# Shaping a nanobody interface for a DUF1905 protein

The target is a DUF1905 domain-containing protein from Propionibacteriales.

Target sequence: MEDFSFTAELWQWEAQTTSSWFFVSLPADLADDLRMEAGPPRGFGSIRVEVVIGSSVWKTSVFPSDGTFVLPVKKPVRVKEGIDPGDTVEVSVRPIDD

Starting nanobody, numbered sequentially along the chain: QVQLVESGGGLVQPGGSLRLSCAASGFSLSNYDNYWVRQAPGKGPEWLSHMSKSGDETKYTDSVKGRFTISRDNAKNTLYLQMNSLKPDDTAVYYCVAWDEDGPDTLYWGQGTQVTVSS

Predicted structure:
């Protein structure tokens, strides 16, 4: 499967009462390419991906939001890579079939 | 194989109740934060409720607080959402989510179960 690379700002979704999630948003044109490469979507229209940020590699799902996808960025990655909301992050995603 | 399977959705009249179930296999729900999330047609996801790994802390978004109750049975490895006083605005696909922000794979997501609240 092809890797899709982009830069995006890390942002914090402030849930009112449930939790705080941290995301990067895929550029809309890459979202179209990702949908084409991934084939039929999983539940909620999500796509399973392997993600690379710096030296960190992990598996997660991207979720449809506002015409593109949002990618959750877990705490160990944020700590290891030293990234916080507002930072521009270089990201690679690759669709996976697991 | 890791899997989350939601069930218990259906058609219900306004004011009615439903109990959703989410059975996990291939991993223990108690090792993860657990969530119920819904998505109505044409809208983004809405995180409704959260249960901590230990089960001691629960949280709800304002739109469902007082009407919905999250619970978990660790022996059955199953998460529940009791939904009371249902309204047409509660119509959506409901998903359970297991997220270990600190673990090797960060997030598992079920296929969803449809809830329709209509006369």
């Amino acid at each position: 499967m092809e890797d899709f690379s982009f830069t995006a700002e890390l942002w914090q979704w402030e849930a009112q009462t449930t939790s705080s999630w941290f995301f990067v948003s895929l550029p809309a044109d890459l979202a179209d390419d990702l949908r084409m490469e991934a084939g039929p979507p999983r539940g909620f229209g999500s796509i399973r991906v392997e993600v690379v940020i710096g030296s960190s590699v992990w598996k997660t799902s991207v979720f449809p939001s506002d015409g593109t996808f949002v990618l959750p960025v877990k705490k160990p990655v944020r700590v290891k890579e030293g990234i916080d909301p507002g930072d521009t992050v270089e990201v690679s995603v690759r669709p996976i079939d697991d | 194989q890791v899997q989350l399977v939601e069930s218990g959705g259906g058609l219900v009249q306004p004011g009615g109740s439903l109990r959703l179930s989410c059975a996990a296999s291939g991993f223990s729900l108690s090792n993860y934060d657990n969530y119920w999330v819904r998505q109505a047609p044409g809208k983004g996801p809405e995180w409704l409720s959260h249960m901590s790994k230990s089960g001691d802390e629960t949280k709800y978004t304002d739109s469902v607080k007082g009407r919905f109750t999250i619970s978990r049975d660790n022996a059955k490895n199953t998460l529940y959402l009791q939904m009371n006083s249902l309204k047409p605005d509660d119509t959506a696909v409901y998903y359970c989510v297991a997220w270990d922000e600190d673990g090797p794979d960060t997030l598992y997501w079920g296929q969803g179960t449809q809830v329709t609240v209509s006369s």

All structures and changes in binding described here are computed predictions rather than measurements.

## Step 1: T106L

The predicted result of T106L is a setback. In the starting binder, T106 of CDR3 rests against target K74, whereas the leucine variant cannot be placed reliably on the target. Leucine is bulkier and lacks threonine's hydroxyl, and either difference may matter. The starting design remains the running best.

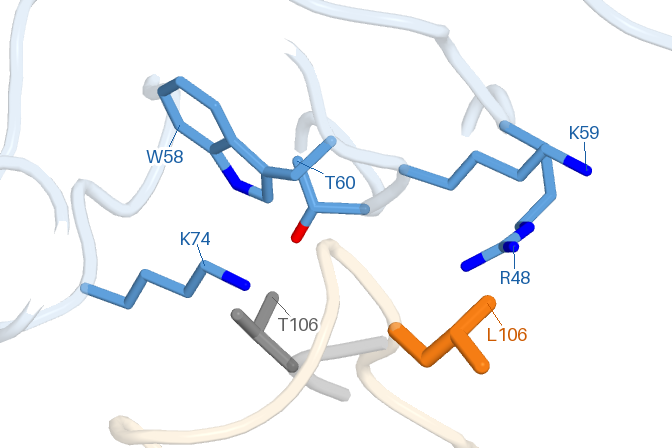
T106L overlaid on the earlier pose, with the old side chain gray, the new one orange, and target R48, W58, K59, T60 and K74 blue. The close-ups each come from a single predicted structure, whose polar contacts are dashed; the text goes by what most predictions agree on, which may be fewer bonds.

## Step 2: K59R and P104Y

Against the target, the K59R/P104Y variant is predicted to perform worse than the running best. Beforehand, binder K59 in CDR2 lies against target T17 and T18, while P104 in CDR3 grazes target W58 and K74. Both replacements are larger, but with no dependable model of the complex, neither can be singled out. Both are dropped.

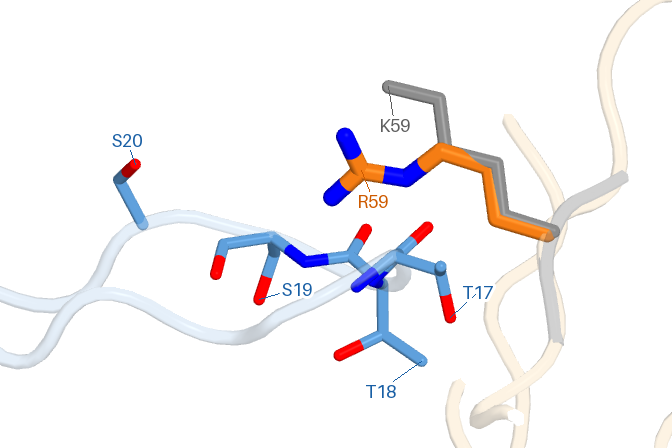
K59R superimposed on the earlier pose, beside target T17, T18, S19 and S20.

## Step 3: D102A and T106V

Predicted binding with D102A and T106V worsens. Binder D102 only brushes target K75 and P76, and binder T106 leans on target K74. The mutations strip a charge and a hydroxyl from beside these lysines, which may be unfavorable, although the variant's placement is too uncertain to tell. Neither is kept.

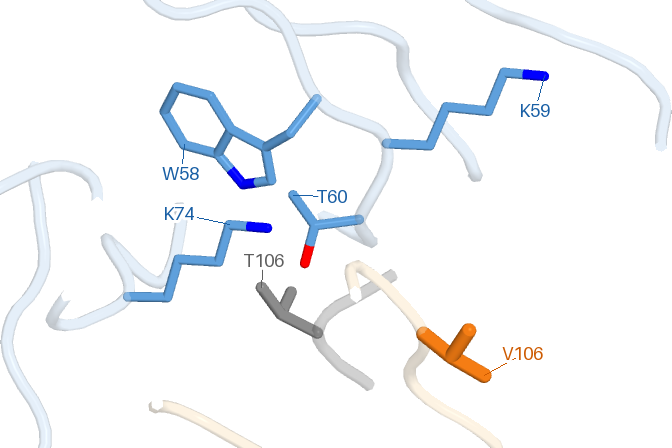
T106V with target W58, K59, T60 and K74.

## Step 4: P104E and D105T

Under P104E and D105T, the computed affinity of this binder moves downward. Both CDR3 residues start with marginal contacts, P104 to target W58 and K74, and D105 to target R48 and K59. Losing proline could loosen the loop, but no trustworthy new contacts are available to explain the result. The starting design stays.

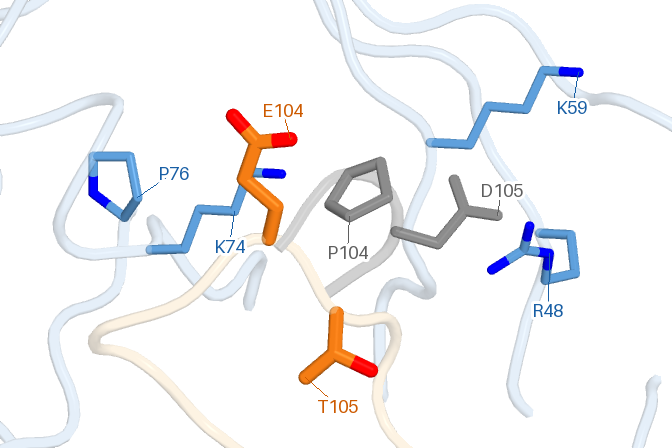
P104E and D105T near target R48, K59, K74 and P76.

## Step 5: D105F

For the D105F variant, the predicted affinity improves greatly. Where aspartate merely skims target R48 and K59, phenylalanine packs against target K59 and D98. The ring probably offers a better surface for the lysine's hydrocarbon stem, and it removes a negative charge near D98.

Elsewhere, binder V2 and W47 gain backbone hydrogen bonds to target R48 and T17, respectively, and binder Y35 meets target T18. The salt bridge from binder E101 to target R78 is lost. D105F is carried forward.

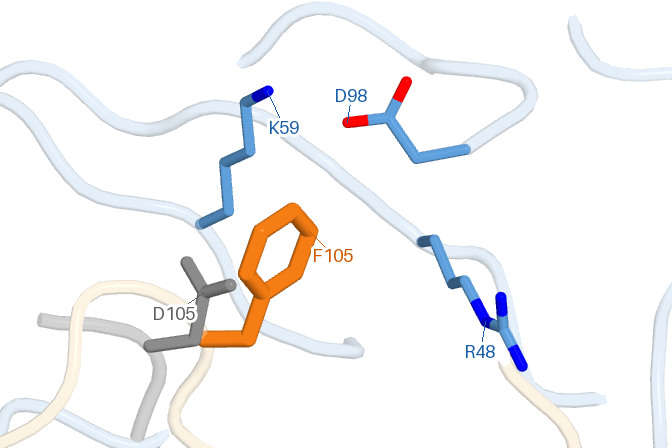
D105F with target R48, K59 and D98.

## Step 6: P104K and F105D

P104K with F105D amounts to a large predicted setback. In the running best, P104 shares a main-chain hydrogen bond with target K59, and F105 lies against target K59 and D98. The variant has no well-defined bound position. Undoing the previous gain is a likely cause, and another lysine near a basic surface may add to it. Both mutations are discarded.

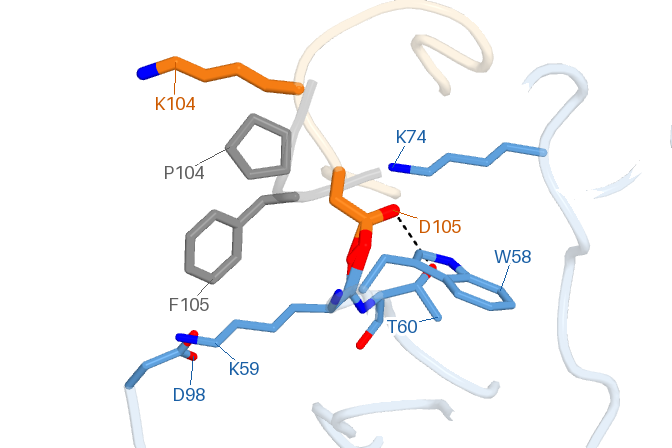
P104K and F105D among target W58, K59, T60, K74 and D98.

## Step 7: H50Y and E101D

Against the target, the H50Y/E101D variant is predicted to perform far better than the running best. In CDR2, tyrosine turns a glancing contact with target T17 into packing. In CDR3, the shorter aspartate stays against target K74 but gives up glutamate's hydrogen bond to the target K75 backbone.

Binder T61, F105 and L107 also lose contacts with target Q16, D98 and W21, respectively. The contacts therefore do not explain so large a gain, and neither mutation can take sole credit. Both enter the running best.

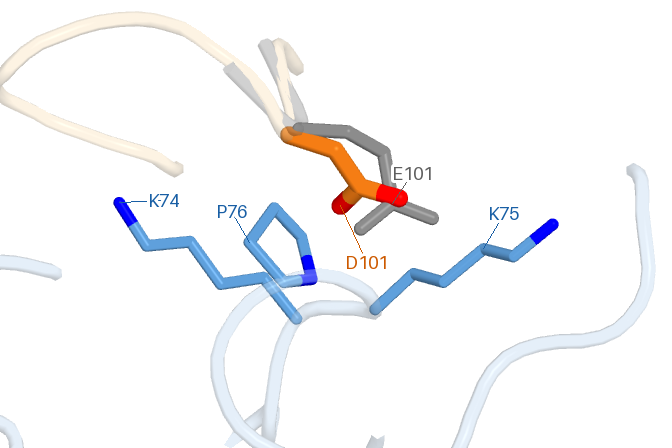
E101D beside target K74, K75 and P76.

## Step 8: W99I and D101F

Modelled binding with W99I and D101F worsens sharply. Binder W99 in CDR3 sits against a hydrophobic patch of target W21, F23 and P72, while binder D101 adjoins target K74. No reliable arrangement emerges for the variant. Isoleucine may cover the patch poorly, and phenylalanine cannot complement the lysine's charge. Neither is retained.

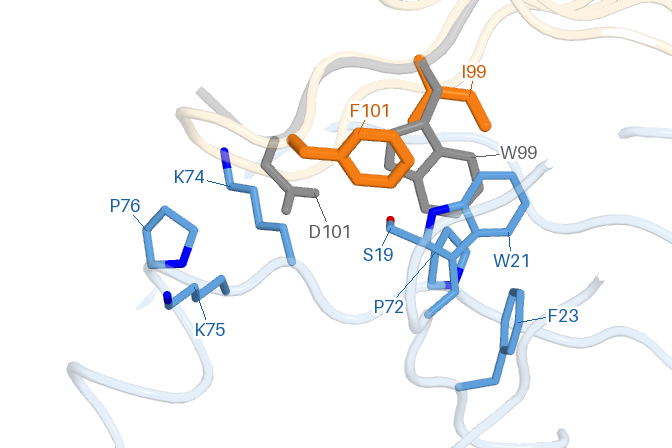
W99I and D101F overlaid on the earlier pose, with target residues including W21, F23, P72 and K74.

## Step 9: Y50D and L107A

Under Y50D and L107A, the expected affinity moves steeply downward. Binder position 50 trades packing on target T17 for packing and hydrogen bonds with T18, and binder Y35 and W47 shift along that same target loop. In CDR3, A107 still touches target F63 and adds backbone hydrogen bonding to T60 and S61, but loses leucine's packing against S61. The added polar contacts apparently fail to compensate for the rearrangement, and the pair is dropped.

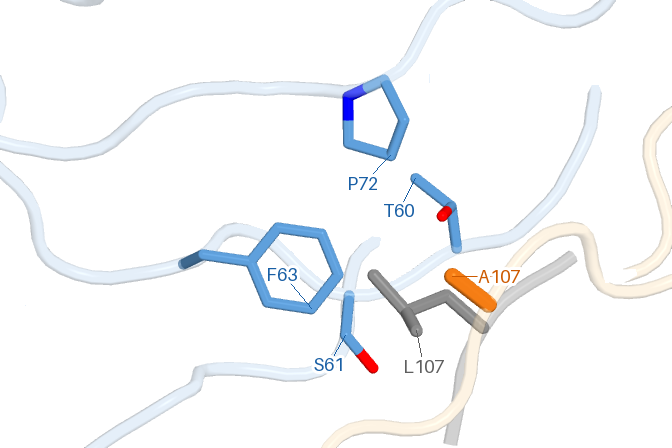
L107A with target T60, S61, F63 and P72.

## Step 10: T106D

For the T106D variant, the predicted affinity declines markedly. Binder T106 now pairs its backbone with that of target K59, in a strand, and aspartate exchanges this hydrogen bond for a salt bridge to target R48. Among other gains and losses, binder V2 gives up its backbone hydrogen bond to R48. The new charge pair may draw CDR3 out of its fit along the strand. T106 is kept.

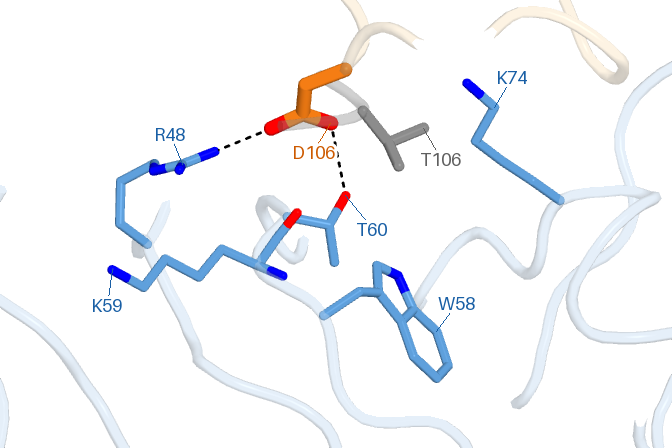
T106D with target R48, W58, K59, T60 and K74.

## Step 11: D102Y

The predicted result of D102Y is an improvement. Aspartate at this CDR3 position hardly reaches target P76, whereas tyrosine packs against it. Aromatic rings sit well on proline, and that added surface plausibly outweighs the loss of a negative charge near the target's lysines. D102Y joins the running best.

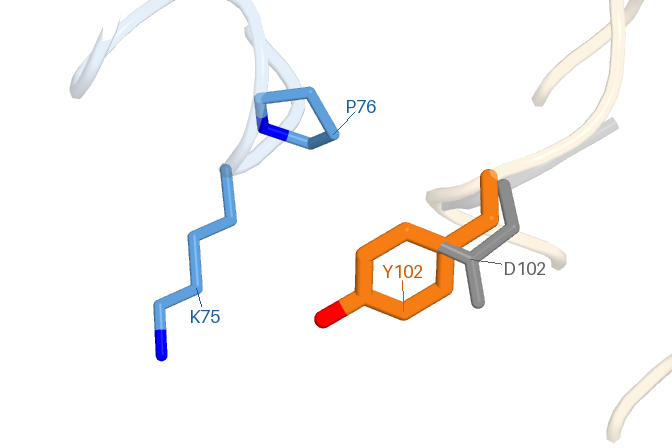
D102Y beside target K75 and P76.

## Step 12: Y50H and Y108H

Against the target, the Y50H/Y108H variant performs better than the running best in the prediction. The restored binder H50 maintains packing on target T17. In CDR3, H108 gives up tyrosine's contact with target R48 and only skims S61.

The gains appear elsewhere: binder D101 forms a main-chain hydrogen bond with target K75, and binder T106 hydrogen-bonds to target T60 and rests on K74. A smaller ring at 108 might let CDR3 settle, but the mutations are not tested separately. Both are carried forward.

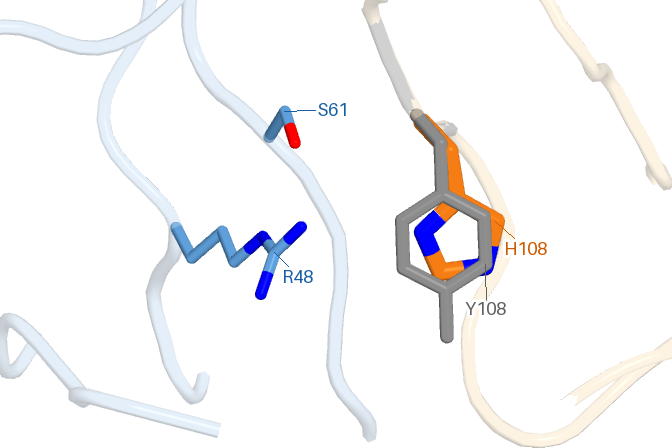
Y108H with target R48 and S61.

## Step 13: K59S and D101Y

Computed binding with K59S and D101Y worsens substantially. Binder K59 touches target T17, while binder D101 packs on target K74 and K75, hydrogen-bonds to the K75 backbone and forms a salt bridge with R78. The variant's binding mode is unresolved. Tyrosine cannot supply that salt bridge, a plausible cost, though shortening binder K59 may also contribute. The running best is unchanged.

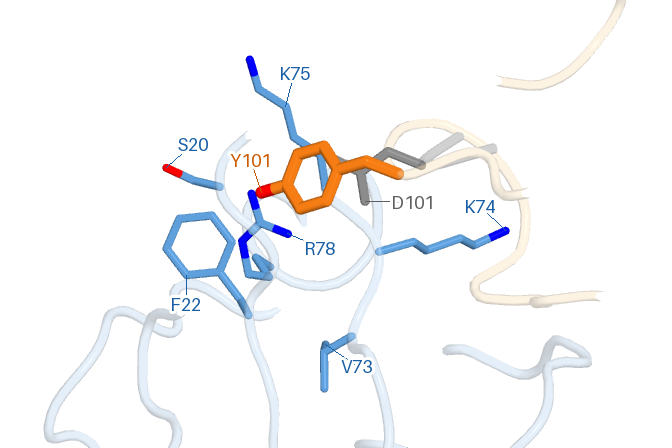
D101Y superimposed on the earlier pose, with target residues including K74, K75 and R78.

## Step 14: S28T and P104K

Under S28T and P104K, the predicted affinity falls a long way. Binder S28 in CDR1 has no persistent target contact, whereas P104 bonds through its backbone to target K59. The variant cannot be positioned with confidence. Exchanging a rigid proline for a flexible cation near target lysines is the likelier cause, but remains an inference. Neither mutation is kept.

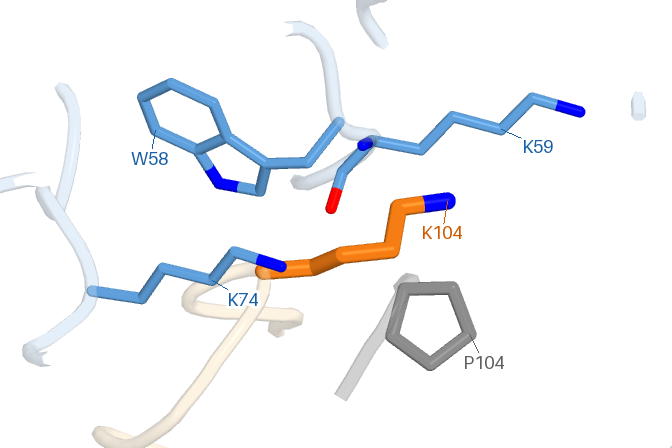
P104K overlaid on the earlier pose, near target W58, K59 and K74.

## Step 15: L107Q

For the L107Q variant, the modelled affinity declines steeply. Binder L107 nestles among target W21, S61, F63 and P72. Glutamine retains S61 and F63 but loses W21 and P72, and binder D101 loses its hydrogen bonds to target K75. New packing by binder W99 and F105 does not make up the difference. A polar amide appears ill suited to this largely hydrophobic site, and leucine stays.

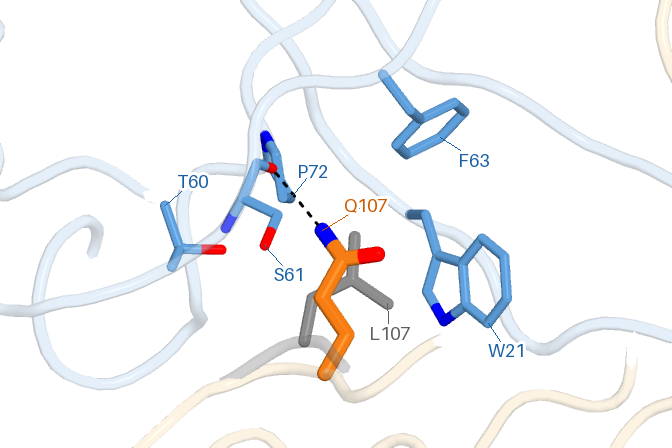
L107Q among target W21, T60, S61, F63 and P72.

## Step 16: Y35W and Y102S

Y35W with Y102S is predicted to be a major setback. Binder Y35 in CDR1 lies against target T18 and W21, and binder Y102 against target K75 and P76. No convincing complex is obtained for the variant. Tryptophan may crowd its site, and serine probably forfeits the ring's packing, but their effects cannot be separated. Both are discarded.

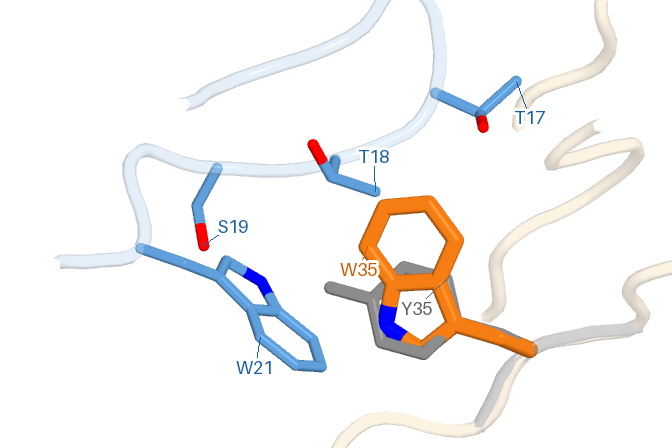
Y35W superimposed on the earlier pose, beside target T17, T18, S19 and W21.

## The final design and what the target favors

The overall best is the design from step 12, which carries E101D, D102Y, D105F and Y108H. It is predicted to bind far better than the start, through a confidently modelled interface.

Final sequence: QVQLVESGGGLVQPGGSLRLSCAASGFSLSNYDNYWVRQAPGKGPEWLSHMSKSGDETKYTDSVKGRFTISRDNAKNTLYLQMNSLKPDDTAVYYCVAWDDYGPFTLHWGQGTQVTVSS

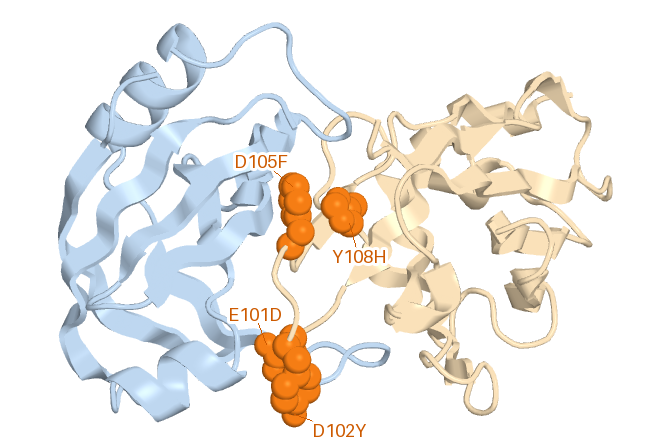
The final complex, with the target pale blue, the binder pale orange and side chains that differ from the start as orange spheres.

The predictions favor a CDR3 that hydrogen-bonds along the target's K59 to S61 strand and packs on the surfaces around it. The clearest gains come from aromatic residues: binder F105 against target K59, and Y102 against target P76. Hydrophobic W99 and L107 suit the target patch around W21 and P72, while acidic D101 suits target K74, K75 and R78. Binder P104 and T106 appear to preserve the backbone fit. The evidence for positions 99, 101 and 104, as for H108, comes only from paired mutations.

Outside CDR3, binder Y35, W47, H50 and K59 together cover target W13, T17, T18 and W21. Framework Q39, P45, Y95 and W109, left unmutated, surround target F44.

The predictions disfavor a polar side chain at 107 and leucine or aspartate at 106. Less directly, they argue against replacing P104 or putting an aromatic ring at 101. Although the site is rich in basic residues, they favor close packing and intact backbone hydrogen bonds over acidic side chains at 102, 105 and 106.